Engineer: The target is a bacterial alkylhydroperoxidase: MSTRVNHFKVTPALVKSLSELSMATGNTSIAPTLKHLIDIRVSQLNGCTFCLDMHTKEAKIDGERELRIYHLSAWRESPLFSAREKAALAFAEALTRINEHGVSDALYRSLAEHFSETEIAELNFVIAVINTWNRLQITSRAVPGSMDAAYGLNKANLE

The starting nanobody, numbered sequentially, is: QVQLVESGGGLVQPGGSLRLSCAASGFTPNTLLMTWVRQAPGKGPEWIATIWRAGVTAYDDSTKGRFTISRDNAKNTLYLQMTSLKPEDTALYYCAKINSGEALTLELLLNYRGPGTQVTVSS

Backbone model:
């Protein structure tokens, strides 16, 4: 148990609202496979080990290739990701590091080649939501793997 | 909004069987996992079983081998087949649906459940 703030205990209504938004991002046209990649990559960039541990296990349970997960930190150079996946990952990185370069016109044009206007908006919410969870879990020093048994995440066999 | 309605509970003798159902309206194909949770009077919630979108299942050790989780995607229905029921299985049984696996606690998960169905195991 962390000795830091427990948002789930002290602000349950706010956590509930965030959880509802999280569930809404799962009801979009964004494929679960792509959402897993975004959740993992954003968690790598922010250094959130709780979220990285959880989303890696979820991806593997959902059938993701382990090698694609291993390549994700170097996705630009990897032939294992499609052009569409790379456009989404570039967007995730730009939004996570938003104060470095924002979202350039070139990046936006690249997104539009692969995603509809609606899909770009949905991606934006997916990325915003994982960034928000990363902030909460890093602040609280949430322990990686602490929720595994409750959801069967141990079935990923990543001990 | 998704609505979940559990059914199939009742009074059974020890050793008996029941099949619980959880009907989902507004259910989408992108559900990441669905789960069964129970709560006995005066006790905290207890996780029972989970089925992931890809069909992977996981069970709590106390019910493993006796309970089976399954789903019928065509009917948007989750099932819990219970056998060899014991008095300690007496509880209010809930299903819950999660579309995103962000850091939910068991207590928070109960906000995404139906009203529950009562299972009572007694002579």
């Amino acid at each position: 148990m962390s000795t830091r703030v427990n948002h789930f205990k002290v602000t349950p209504a706010l956590v509930k609202s965030l959880s509802e938004l999280s569930m809404a991002t799962g009801n979009t046209s964004i494929a679960p496979t792509l959402k897993h990649l975004i959740d993992i990559r954003v968690s790598q960039l922010n250094g959130c080990t709780f979220c990285l541990d959880m989303h890696t296990k979820e991806a593997k349970i959902d059938g993701e290739r382990e090698l694609r997960i291993y390549h994700l930190s170097a996705w630009r150079e990897s032939p294992l990701f499609s052009a569409r996946e790379k456009a989404a990952l570039a967007f995730a990185e730009a939004l996570t590091r938003i104060n470095e370069h924002g979202v350039s016109d070139a990046l936006y044009r690249s997104l539009a080649e692969h995603f509809s206007e609606t899909e770009i908006a949905e991606l934006n919410f997916v990325i915003a939501v994982i960034n928000t969870w990363n902030r909460l879990q890093i602040t609280s020093r949430a322990v990686p793997g602490s929720m595994d048994a409750a959801y069967g995440l141990n079935k990923a066999n990543l001990e | 909004q998704v609505q979940l309605v559990e059914s199939g509970g009742g009074l059974v003798q020890p050793g008996g069987s029941l099949r619980l159902s959880c009907a989902a309206s507004g259910f989408t194909p992108n559900t990441l996992l669905m789960t069964w949770v129970r709560q006995a009077p005066g006790k905290g919630p207890e996780w029972i079983a989970t089925i992931w979108r890809a069909g992977v299942t996981a069970y709590d050790d106390s019910t493993k081998g006796r309970f089976t989780i399954s789903r019928d995607n065509a009917k948007n229905t989750l099932y819990l087949q219970m056998t060899s029921l014991k008095p300690e299985d007496t509880a209010l049984y809930y299903c819950a649906k999660i579309n995103s696996g962000e850091a939910l606690t068991l207590e928070l998960l109960l906000n995404y459940r139906g009203p529950g169905t009562q299972v009572t195991v007694s002579s």

All structures and outcomes here are computed predictions about the interface, not measurements.

What do the binder edits N99->G and L106->S do?

Analyst: Predicted binding is far weaker. In the starting CDR3, N99 hydrogen-bonds to target N27 and the backbone of M23, while binder L106 only grazes target Y151. The variant has no reliable pose. Losing the asparagine's bonds is a plausible cause, but the edits aren't separated.

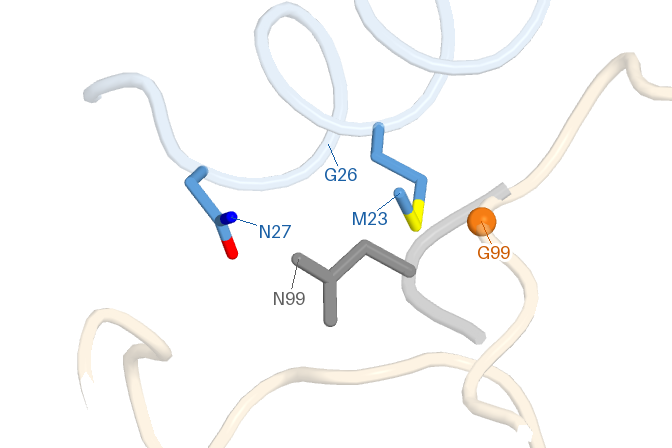
N99->G beside target M23, G26 and N27, with the old side chain gray, the new one orange and target residues blue. The close-ups each come from a single predicted structure, whose polar contacts are dashed; some don't hold up in repeat predictions, and the text doesn't count them.

Engineer: What about L104->R, also in CDR3?

Analyst: It is predicted to impair binding. L104 bonds to target Y151 through its backbone, which arginine could also do, so that contact doesn't explain the result. The variant can't be placed with confidence.

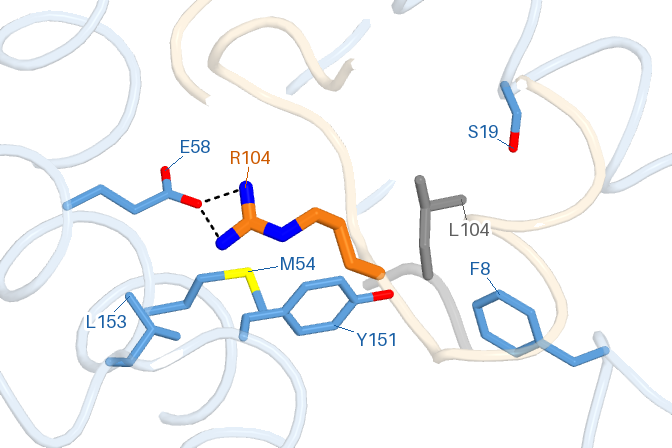
L104->R among target F8, S19, M54, E58, Y151 and L153.

Engineer: And A58->D with T105->A?

Analyst: The pair is predicted to destabilize the complex greatly. A58 in CDR2 rests against target K155, and T105 in CDR3 meets target F8 while its backbone bonds to Y151. No dependable pose emerges to show which edit does the damage.

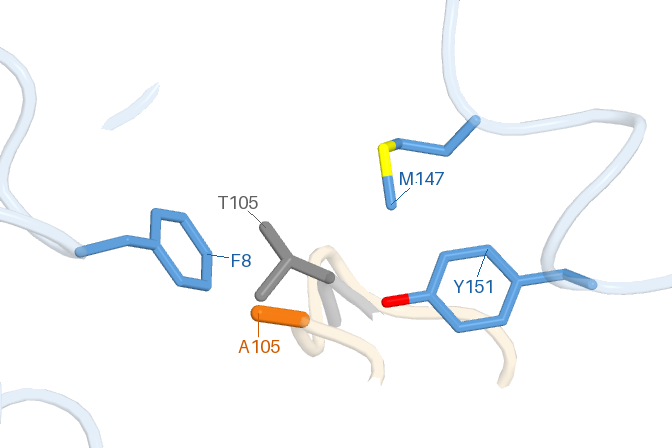
T105->A near target F8, M147 and Y151.

Engineer: How does L32->E in CDR1 fare?

Analyst: It is far inferior by the score. L32 lies at the fringe of target H36 and E58. A new carboxylate might be repelled by E58, though the variant's placement is too uncertain to confirm that.

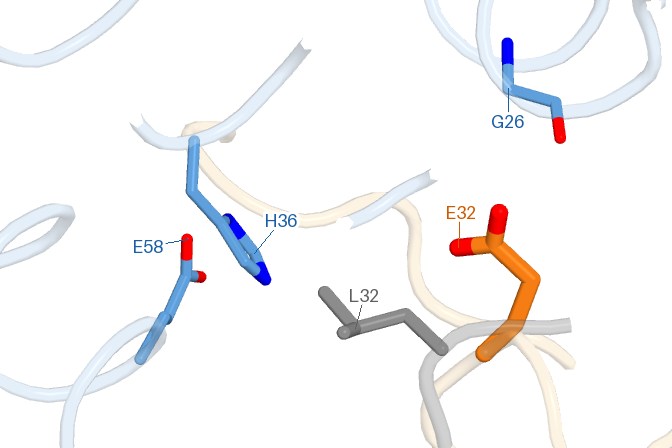
L32->E near target G26, H36 and E58.

Engineer: What happens with S100->W and T105->L?

Analyst: Predicted binding is weaker, so the start remains the incumbent. Binder S100 sits against target S22, and binder T105 against target F8. The bulkier replacements may fit poorly, but there is no trustworthy pose to check.

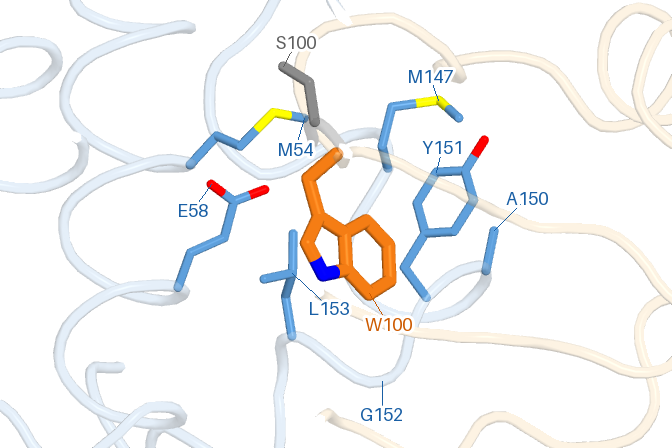
S100->W laid onto the earlier design's pose, with target M54, E58, M147, Y151 and L153.

Engineer: And I98->M with G101->L, both in CDR3?

Analyst: They are predicted to improve binding, and this variant becomes the incumbent. M98 settles against target M23, which isoleucine only brushed. Where glycine scarcely reached the target, L101 packs against its M54, E58 and L153. The added nonpolar contact probably outweighs the loss of binder L104's backbone bond to target Y151, though neither edit is tested alone.

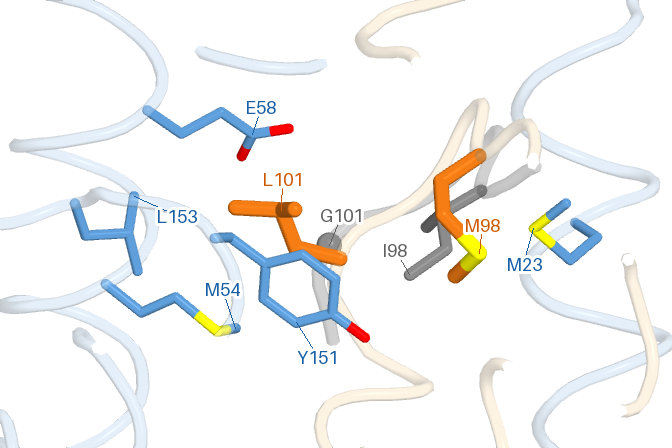
G101->L and I98->M with target M23, M54, E58, Y151 and L153.

Engineer: What does A103->G do on that background?

Analyst: Predicted binding is stronger, and the edit is kept. Alanine made only glancing contact, whereas the G103 backbone bonds to target S19. Nearby, binder E102 gains hydrogen bonds to target S19 and S22, and binder L101 gains one to target Y151, though some contacts elsewhere disappear. The loop seems to settle into a better bonding arrangement.

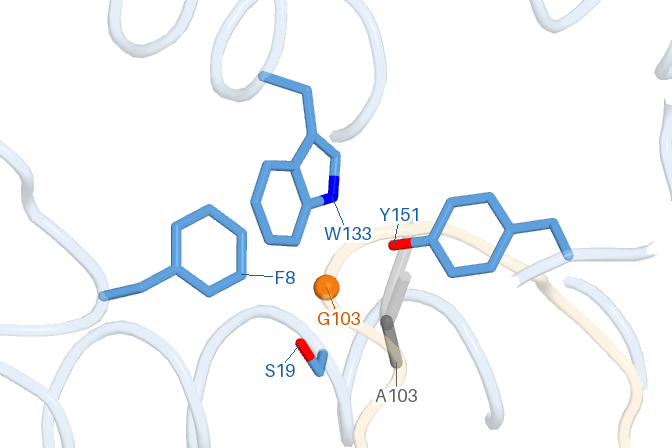
A103->G amid target F8, S19, W133 and Y151.

Engineer: How about M98->I together with N99->T?

Analyst: This is superior by the score and becomes the incumbent. The restored I98 now also lies against target M23. T99 keeps the hydrogen bond to that residue's backbone and contacts target G26 and N27, while binder L108 gains packing against target K16 and S19. Branched threonine may steady the loop, but the credit belongs to the pair.

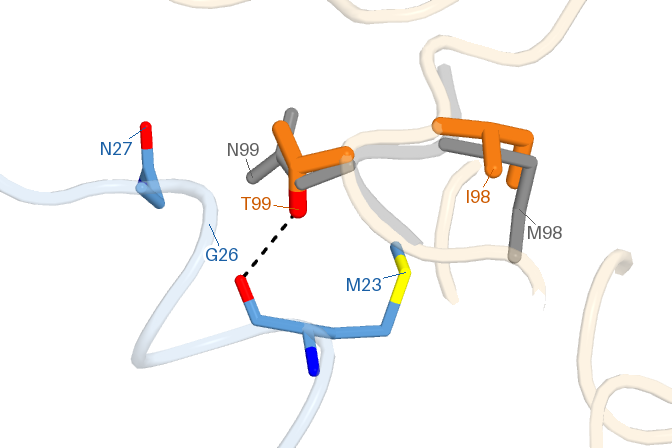
N99->T and M98->I beside target M23, G26 and N27.

Engineer: What about G103->I?

Analyst: Predicted binding is about the same, so glycine stays. Isoleucine trades the backbone bond to target S19 for one to Y151 and leans on S19 and M23. Gains and losses apparently cancel, which suggests that glycine's advantage over alanine isn't simply its size.

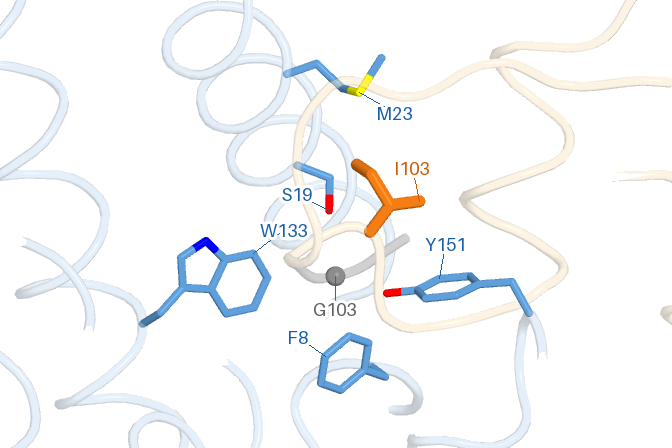
G103->I with target F8, S19, M23, W133 and Y151.

Engineer: And A54->S in CDR2?

Analyst: It is level by the score and isn't adopted. Serine keeps alanine's contact with target D62 and adds a hydrogen bond to the backbone of I61. That bond may only repay the cost of taking the hydroxyl out of water.

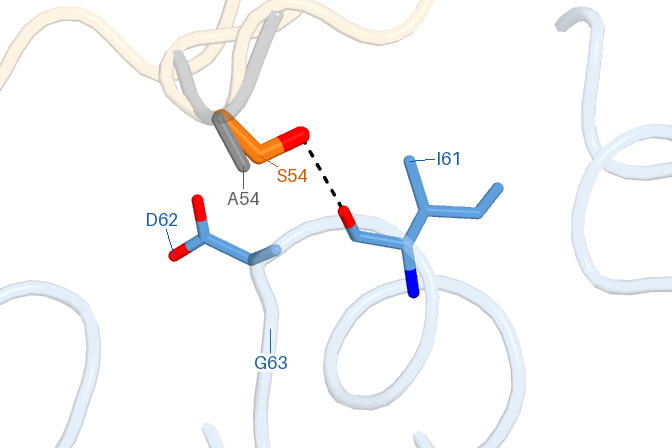
A54->S next to target I61, D62 and G63.

Engineer: What comes of L101->Y with E102->V?

Analyst: They are predicted to diminish binding sharply. E102 hydrogen-bonds to target S19, S22, H55 and W133, whereas valine retains only packing against W133. Y101 still meets target E58 and L153 but loses the backbone bond to Y151. Stripping this polar network probably costs more than is gained by removing a negative charge near target D39, although tyrosine may share the blame.

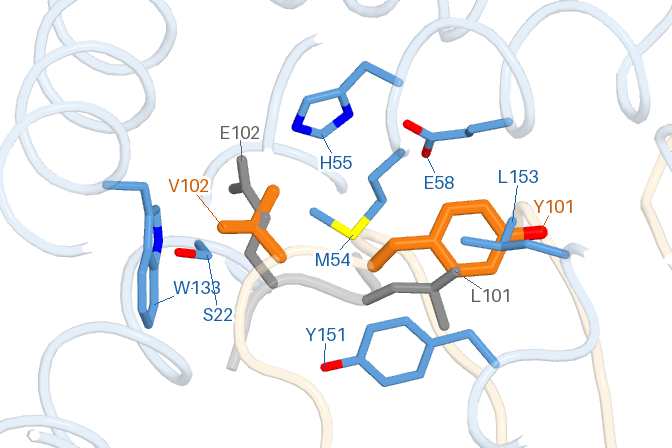
E102->V and L101->Y among target S22, H55, E58, W133, Y151 and L153.

Engineer: How does S100->A compare with the incumbent?

Analyst: Predicted binding hardly changes, and serine is retained. Both side chains touch target S22 and M23, so the hydroxyl looks dispensable. Binder E102 also loses its bonds to target S22 and W133, perhaps offset by new contacts from its loop neighbours.

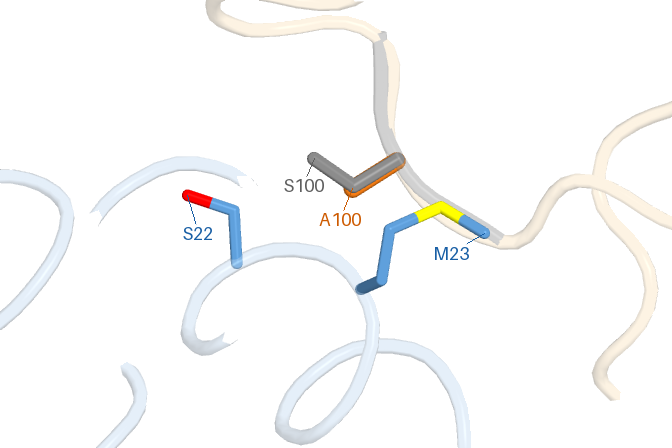
S100->A beside target S22 and M23.

Engineer: And I98->V?

Analyst: The score is essentially unchanged, so I98 stays. The shorter valine nearly loses touch with target M23, suggesting that this particular contact contributes little.

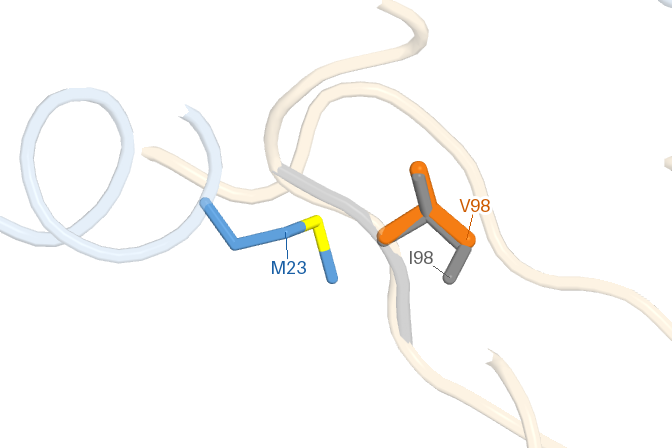
I98->V beside target M23.

Engineer: What about T99->L with G103->N?

Analyst: Predicted binding is much weaker. L99 covers target M23, G26 and N27, but its side chain cannot make threonine's bond to the M23 backbone. N103 touches target S19 without glycine's backbone bond, and binder L101 and E102 lose backbone bonds too. Packing seems a poor substitute for these bonds, whichever edit is chiefly responsible.

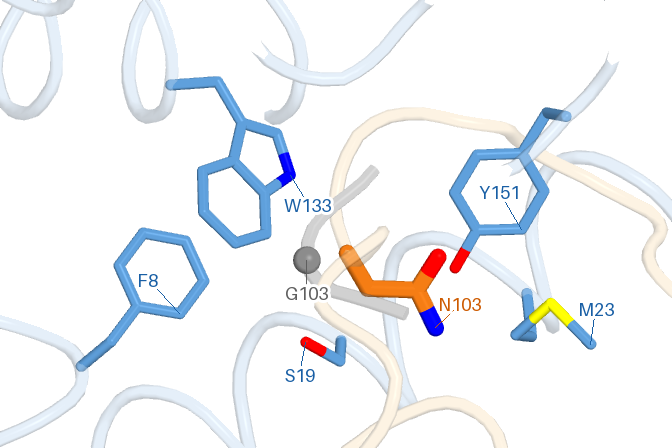
G103->N with target F8, S19, M23, W133 and Y151.

Engineer: What does R53->Y do in CDR2?

Analyst: It is predicted to destabilize the complex. Arginine lies against target P32 and forms a salt bridge with D62, while neutral tyrosine merely skims D62. Binder E102 again loses its bonds to target S22 and W133, but that was tolerated in the S100->A trial, so arginine's lost contacts are the likelier cause.

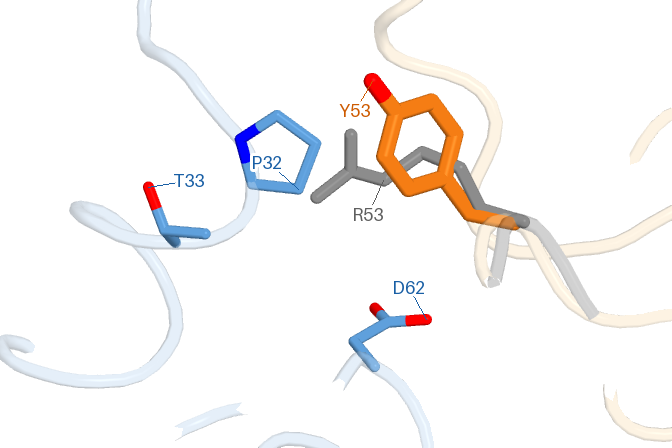
R53->Y near target P32, T33 and D62.

Engineer: And L101->Y paired with L108->G?

Analyst: The combination is predicted to impair binding severely. L108 lies along the target helix at K16, S19 and E20, where glycine makes no lasting contact. Y101 keeps leucine's contacts and adds target M54, but binder W52 loses target E58 and L153, as in the other tyrosine variant. Both the missing leucine at 108 and crowding by tyrosine could contribute.

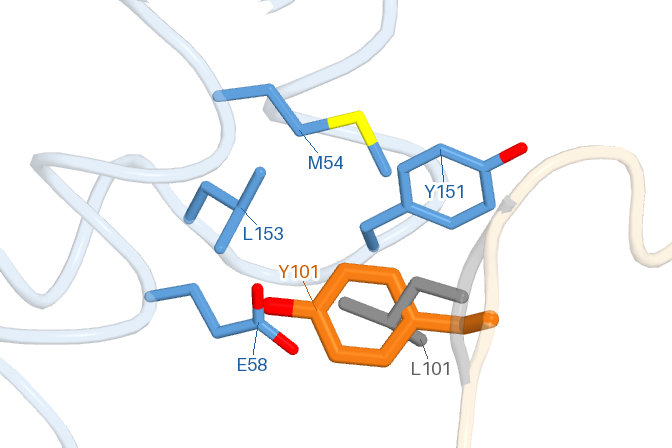
L101->Y among target M54, E58, Y151 and L153.

Engineer: Which design ranks highest overall?

Analyst: The incumbent, which differs from the start by N99->T, G101->L and A103->G. Its predicted binding is far stronger than the start's, and its interface is modelled with confidence: QVQLVESGGGLVQPGGSLRLSCAASGFTPNTLLMTWVRQAPGKGPEWIATIWRAGVTAYDDSTKGRFTISRDNAKNTLYLQMTSLKPEDTALYYCAKITSLEGLTLELLLNYRGPGTQVTVSS

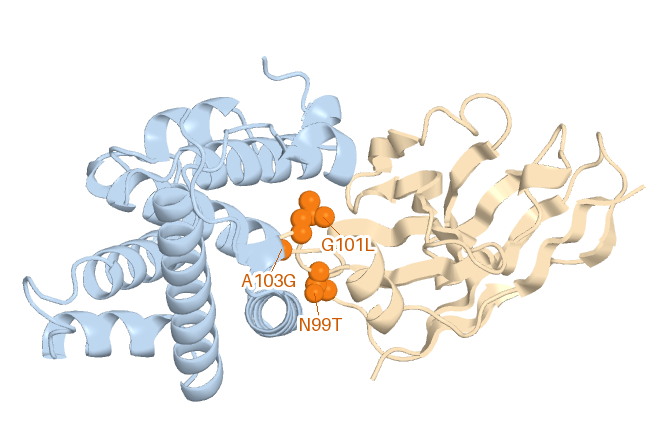
The final complex, with the target pale blue, the binder pale orange and side chains that differ from the start as orange spheres.

Engineer: What does this target want from a binder?

Analyst: The predictions favor a CDR3 that combines hydrogen bonds with aliphatic packing. On the polar side, that means threonine at 99 to bond to the target's M23 backbone, glutamate at 102 reaching target H55, and a loop backbone able to bond to target S19 and Y151. For packing, they favor leucine at 101 against target E58, Y151 and L153, and leucine at 108 along the helix bearing K16. These side-chain preferences are inferred from paired edits. In CDR2, a single edit supports arginine at 53 opposite target D62, while the unvaried W52 rests on target E58, I61 and L153.

There is latitude elsewhere in the binder: alanine or serine at 54 and 100, isoleucine or valine at 98, and glycine or isoleucine at 103. The predictions disfavor glutamate at 32, tyrosine at 53 and arginine at 104. They also go against the combinations that remove the polar side chain at 99 or 102, put tyrosine at 101, replace T105 or trim L108 to glycine.